# Fitting a minibinder to a Streptomyces DUF4326 protein

The binder covers a surface made mostly of loops on a DUF4326 domain-containing protein from Streptomyces. One stretch offers an isoleucine and a histidine on a helix, followed by a loop with a proline and charged side chains. Another runs through an arginine and a pair of glycines, where the backbone lies open to contact.

The target sequence is: MTTTVINLKGRIHEYGPRLEHAPSGLVYVGRALYRGGWHLAGHKLFNPYTVGARHTREQALALYREHLLDRPDLLALMPELRGKTLACWCAPEQCHAHVIAEFADDPEAVGRSEGQLFGPLGFTA

The starting design, a helical minibinder of 67 residues, is: GEEEEDIEEDYREMKEFFKKKGLAEAAVEFARAYEELKKAGLSPEEMERKVNEAFMAIYDKYYARRR

All structures and binding outcomes here are computer predictions, not measurements. Every mutation is in the binder, and each variant is compared with the parent sequence, the best design up to that point.

## Aromatic contacts at the target's Pro17 and His13

Does the Y59E variant represent an improvement in binding? No, the prediction is a regression. Tyr59, on the binder's third helix, rests against target Pro17 and hydrogen-bonds to target Glu20. The variant cannot be placed reliably, but glutamate presumably gives up the ring's packing while bringing a negative charge near another.

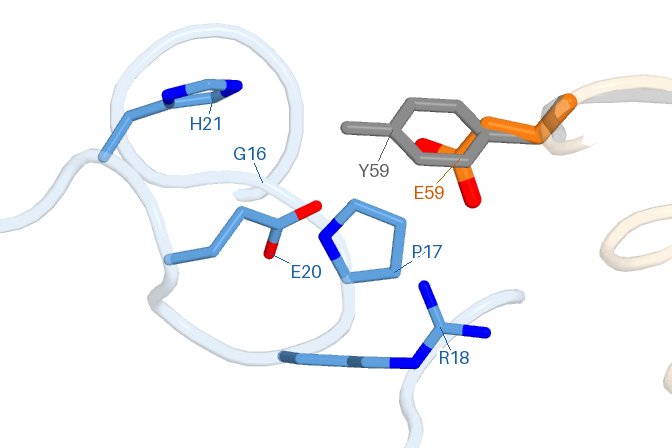
Y59E laid onto the parent's pose near target Pro17 and Glu20, with the old side chain gray, the new one orange and target residues blue. In every panel, a dashed line is a polar contact in that particular model; the description keeps to bonds found in a majority of the models.

What happens to binding if we go with F17H? It is predicted to weaken. Phe17, on the binder's first helix, lies against target Ile12 and His13. No dependable pose emerges for histidine, whose smaller, more polar ring probably makes a poorer partner for isoleucine.

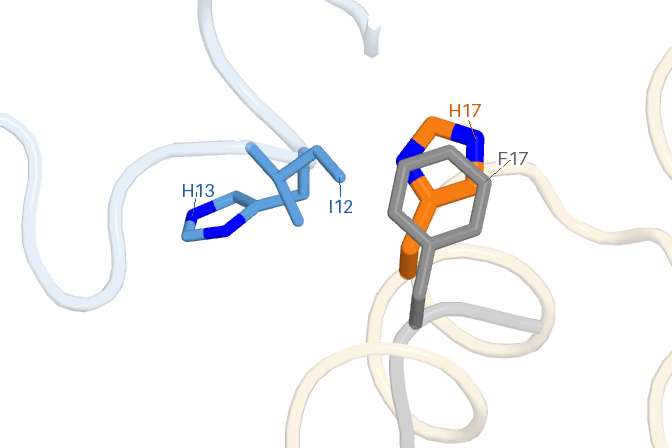
F17H beside target Ile12 and His13.

Might F17Y be expected to bind more poorly? Yes, poorer binding is expected, again with an uncertain pose. Tyrosine keeps the ring and adds only a hydroxyl. Together with the histidine result, this suggests that target Ile12 and His13 prefer a wholly nonpolar neighbor.

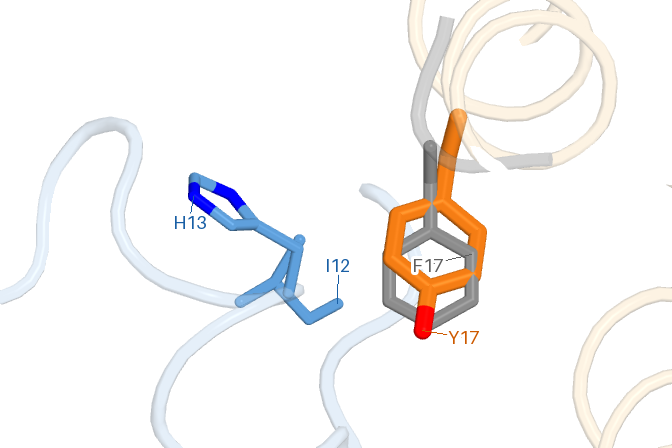
F17Y beside target Ile12 and His13.

Does binding get worse or better with E48F/F55L/Y59F? Worse, according to the prediction. These third-helix mutations remove Glu48's salt bridge to target Arg35, the Phe55 ring over target Gly37, and the hydroxyl that Tyr59 offers target Glu20. The new contacts are unclear, and no single mutation can be blamed.

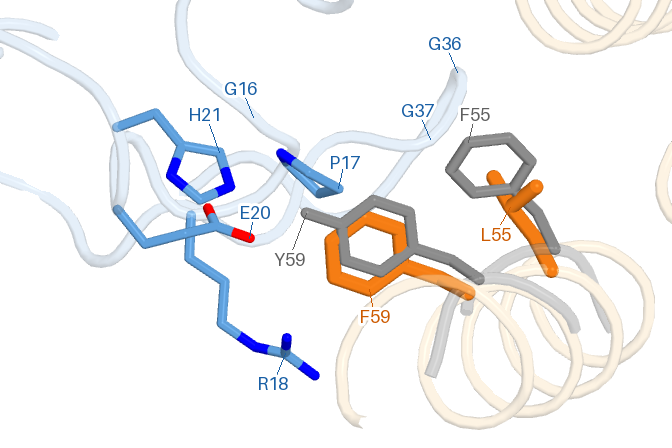
Y59F and F55L laid onto the parent's pose near target Pro17, Glu20 and Gly37.

## The target's Arg35 and its glycine loop

If the D10E variant were made, would it lose grip on the target? No, its predicted grip stays about the same. Asp10, on the binder's first helix, forms a salt bridge with target Arg35 and touches target Gly36. Glutamate keeps the charge, which may be enough, although this variant's pose is uncertain.

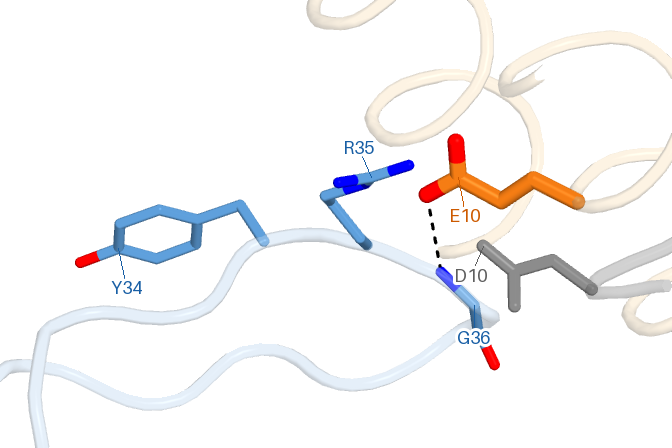
D10E near target Tyr34, Arg35 and Gly36.

Is F55I an improvement? No, it is a computed regression, with no trustworthy pose. The binder's Phe55 lies on target Gly37. Glycine has no side chain, so a flat ring can settle close to its backbone, which a shorter, branched isoleucine probably does less well.

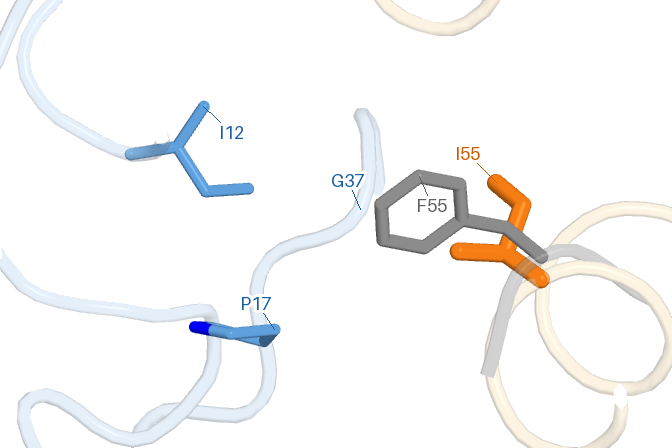
F55I laid onto the parent's pose near target Ile12, Pro17 and Gly37.

What happens if we go with M14S? Predicted binding gets weaker. Met14 reaches from the binder's first helix across target Gly36 and Gly37. The model cannot settle the variant's position, but serine is likely too short and polar to cover them.

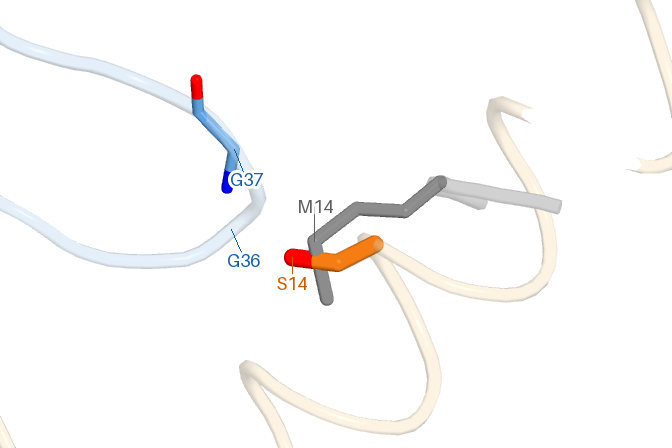
M14S near target Gly36 and Gly37.

Might D6R/E36A/R67Q be expected to bind more poorly? No, it should bind better, and it becomes the parent sequence. Binder Asp6 only grazes target Arg35, and its replacement puts a positive charge near that arginine. Binder positions 36, on the second helix, and 67, at the tail, make no lasting contact before or after. Elsewhere, Met56 gains contact with target Arg18 while Asp10 loses its salt bridge. These contacts do not explain the gain, which belongs to the mutations as a group.

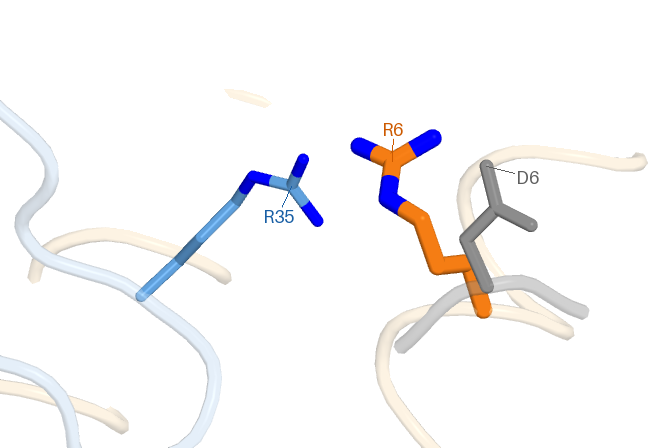
D6R beside target Arg35.

## The third helix and its neighbors

Is binding worse or better with N52G/F55Q/Y59H? Far worse, the prediction says. In the parent, binder Asn52 hydrogen-bonds to the backbone of target Tyr34, Gly37 and Trp38, while Phe55 and Tyr59 both lean on target Pro17. No clear pose remains. Glycine removes the bonding amide and may loosen the helix, and the other mutations make the packing surface more polar, so each could contribute.

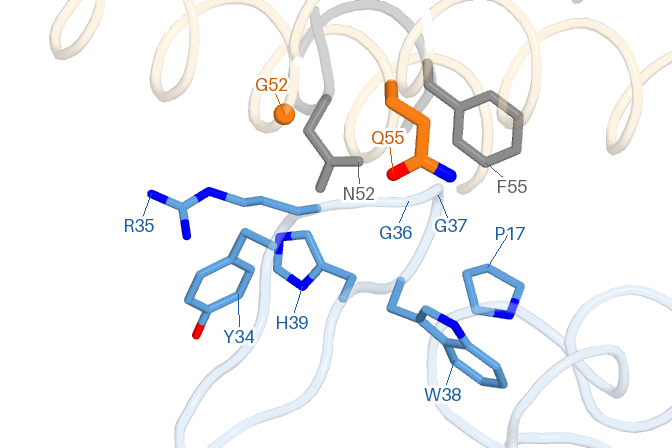
N52G and F55Q near target Pro17 and the loop from Tyr34 to His39.

Would D10E lose grip in the current parent? No, the computed grip is again about the same. Binder Asp10 now touches target Gly36 without a salt bridge, and glutamate does likewise. The extra length seems to add little.

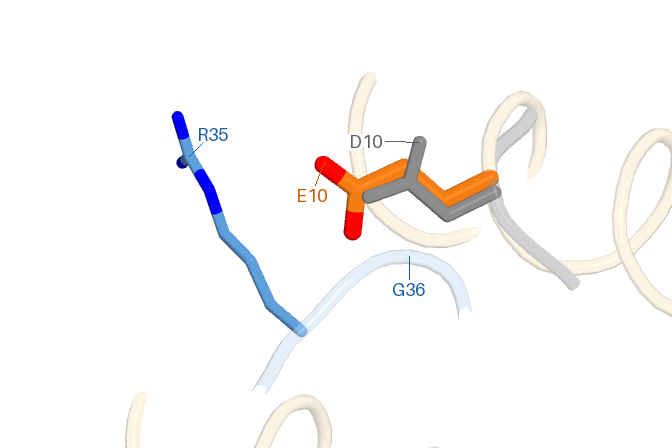
D10E beside target Arg35 and Gly36.

Does K20Y/N52M/Y59A represent an improvement? No, a large regression is predicted, and the pose is unresolved. Binder Lys20 normally rests on target His13. Methionine cannot reproduce Asn52's hydrogen bonds to the target backbone, and alanine cannot fill Tyr59's place on target Pro17. Those losses are plausible causes, but their effects cannot be separated from that of K20Y.

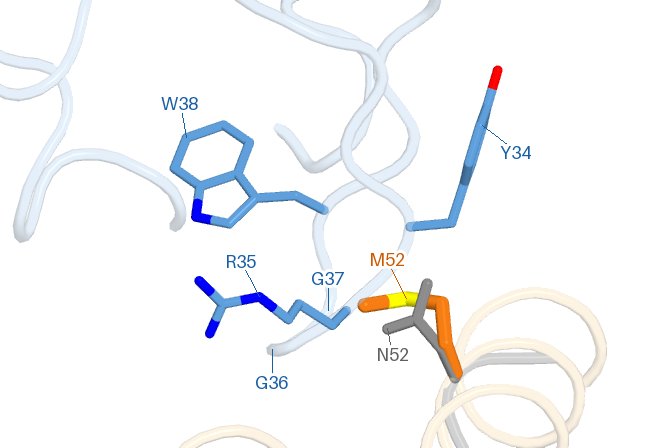
N52M laid onto the parent's pose beside the target loop from Tyr34 to Trp38.

What happens to binding with Y59L alone? It becomes much weaker in the model, which finds no convincing placement. Leucine is hydrophobic but lacks both the ring that covers target Pro17 and the hydroxyl that reaches target Glu20. Since glutamate also fares badly here, the site seems to need tyrosine's shape or chemistry more than general greasiness.

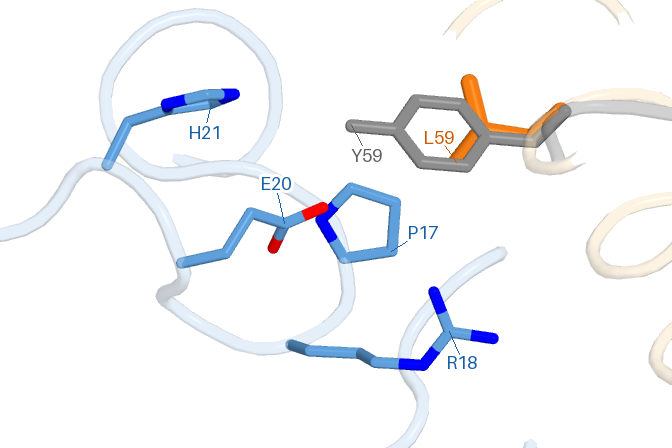
Y59L laid onto the parent's pose near target Pro17 and Glu20.

Might M56L be expected to bind more poorly? No, it should bind far better, and it is carried forward as the parent sequence. Binder Met56 touches target Pro17, Arg18 and His39. Leucine keeps Pro17 and His39 and lets go of Arg18, while the salt bridge from binder Asp10 to target Arg35 returns. A compact, less flexible side chain may fit between the target's rings more snugly.

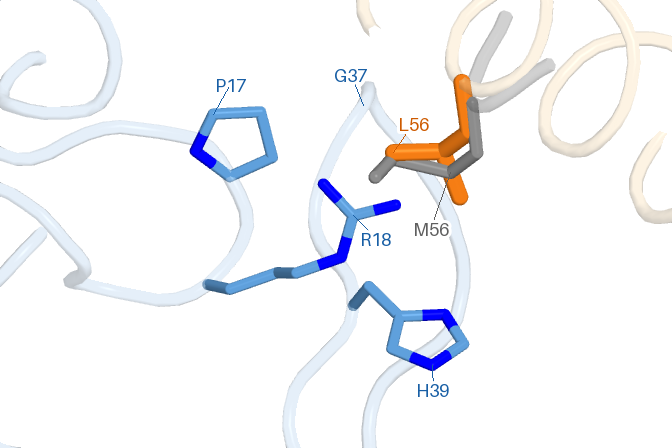
M56L among target Pro17, Arg18, Gly37 and His39.

Does binding get worse or better with L56Q? Much worse, by prediction, and the pose becomes doubtful. Glutamine would put a polar amide where binder Leu56 meets target Pro17 and His39. Both methionine and leucine outperform it, which points to a nonpolar site.

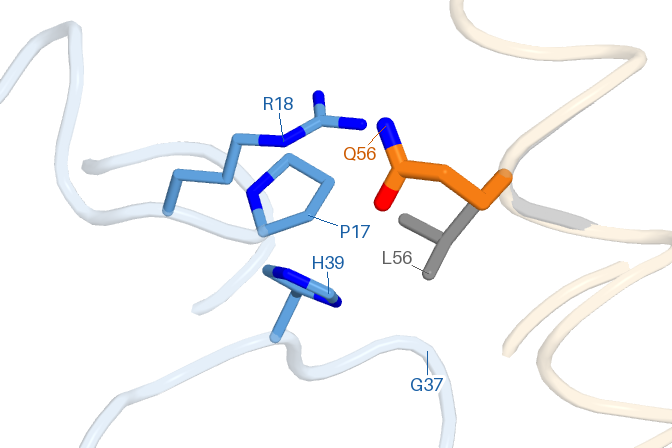
L56Q laid onto the parent's pose near target Pro17 and His39.

If F55W were made, would it lose grip? No, the modelled grip is roughly unchanged, so phenylalanine stays. Tryptophan keeps the contact with target Gly37 and also reaches target Ile12 and Pro17. However, binder Met14 loses contact with Gly37, and Tyr59 loses its hydrogen bond to target Glu20. The gains and losses may cancel.

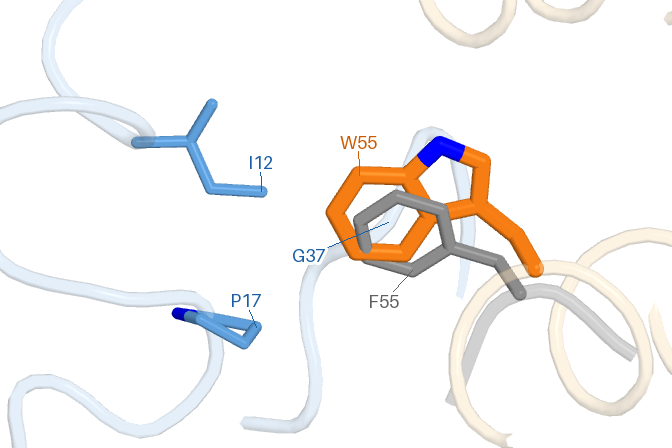
F55W beside target Ile12, Pro17 and Gly37.

## From the target's His13 to its Arg35

Is D10E/K21M/A31I an improvement? No, it is predicted to be a regression. Binder Glu10 keeps aspartate's contacts, and position 31, on the second helix, stays clear of the target. Lys21, on the first helix, touches target His13 and hydrogen-bonds to its backbone, whereas methionine does neither. Binder Met14 also slips off target Gly37. D10E is neutral in earlier parents, so suspicion falls on the other two mutations without singling out either.

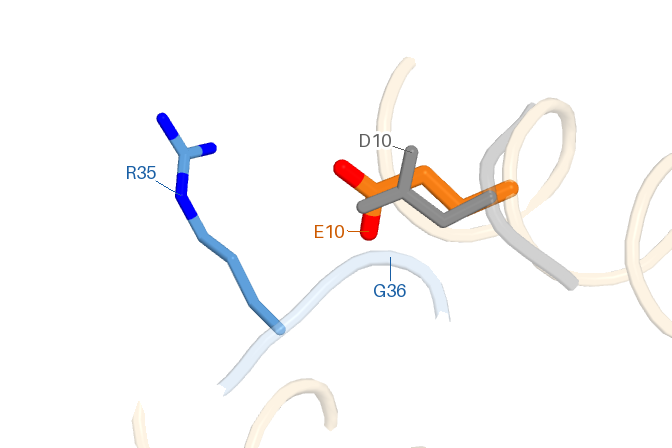
D10E beside target Arg35 and Gly36.

What happens if we go with K21Q? Predicted binding improves, making this the parent sequence. Glutamine gives up lysine's hydrogen bond and only brushes target His13. Binder Asn52 also stops packing on target Gly37, though it still hydrogen-bonds there, and Tyr59 loses its bond to target Glu20. The contacts leave the gain unexplained, but they suggest that the Lys21 and Tyr59 hydrogen bonds are dispensable.

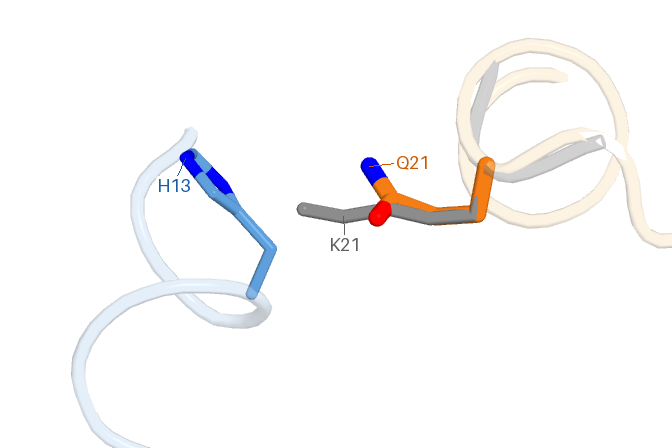
K21Q near target His13, with the old binder laid onto the new pose.

Might M14N/N52L/D60K be expected to bind more poorly? Yes, far poorer binding is expected, with no reliable pose. In the binder, asparagine shortens Met14's reach over the target glycines, and leucine removes Asn52's backbone hydrogen bonds. Lysine reverses the charge of Asp60, a third-helix residue that forms a salt bridge with target Arg18. Any or all could matter.

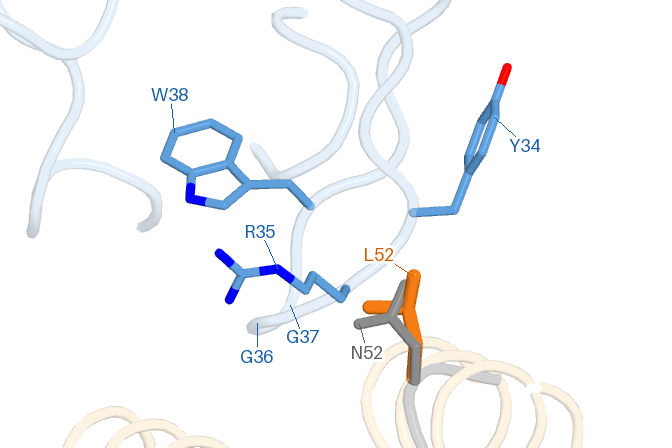
N52L laid onto the parent's pose beside the target loop from Tyr34 to Trp38.

Does binding get worse or better with D10E/F18Y/E48A? Most likely neither, according to the model, so the parent is kept. Binder Glu10 retains the salt bridge to target Arg35 and also packs against it, while Ala48 largely gives up Glu48's contact with that arginine. Binder position 18 stays out of the interface. Either these changes matter little or they offset each other.

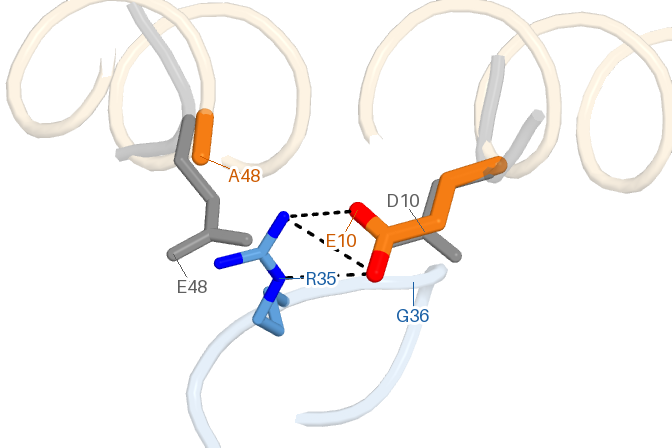
D10E and E48A near target Arg35 and Gly36.

## The whole interface

The best design carries D6R/K21Q/E36A/M56L/R67Q. It is predicted to bind far better than the starting design, and its interface is modelled with confidence.

Its sequence is: GEEEERIEEDYREMKEFFKKQGLAEAAVEFARAYEALKKAGLSPEEMERKVNEAFLAIYDKYYARRQ

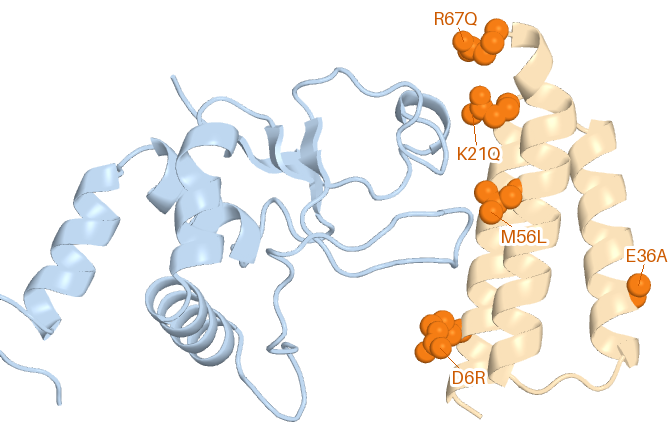
The final complex, with the target pale blue, the binder pale orange and side chains that differ from the start as orange spheres.

The predictions favor close packing on the target's Pro17 and exposed glycines. On the binder, that means leucine at 56 against target Pro17 and His39, tyrosine at 59 on Pro17, a large aromatic at 55 over Gly37, and methionine at 14 across Gly36 and Gly37. Phenylalanine is preferred at binder position 17, against target Ile12 and His13.

Among the binder's polar residues, Asn52 looks worth keeping for its hydrogen bonds to the target backbone, although every costly replacement comes with other mutations. The same caution applies to Asp60 opposite target Arg18. Either acidic residue serves at binder position 10, facing target Arg35, and glutamine is favored over lysine at 21.

The predictions disfavor polar replacements at binder positions 14, 17 and 56, and the loss of the ring at 55 or 59. They also caution against judging a design by how many contacts it makes, since tryptophan at 55 touches more of the target for no computed gain, while glutamine at 21 touches less and does better.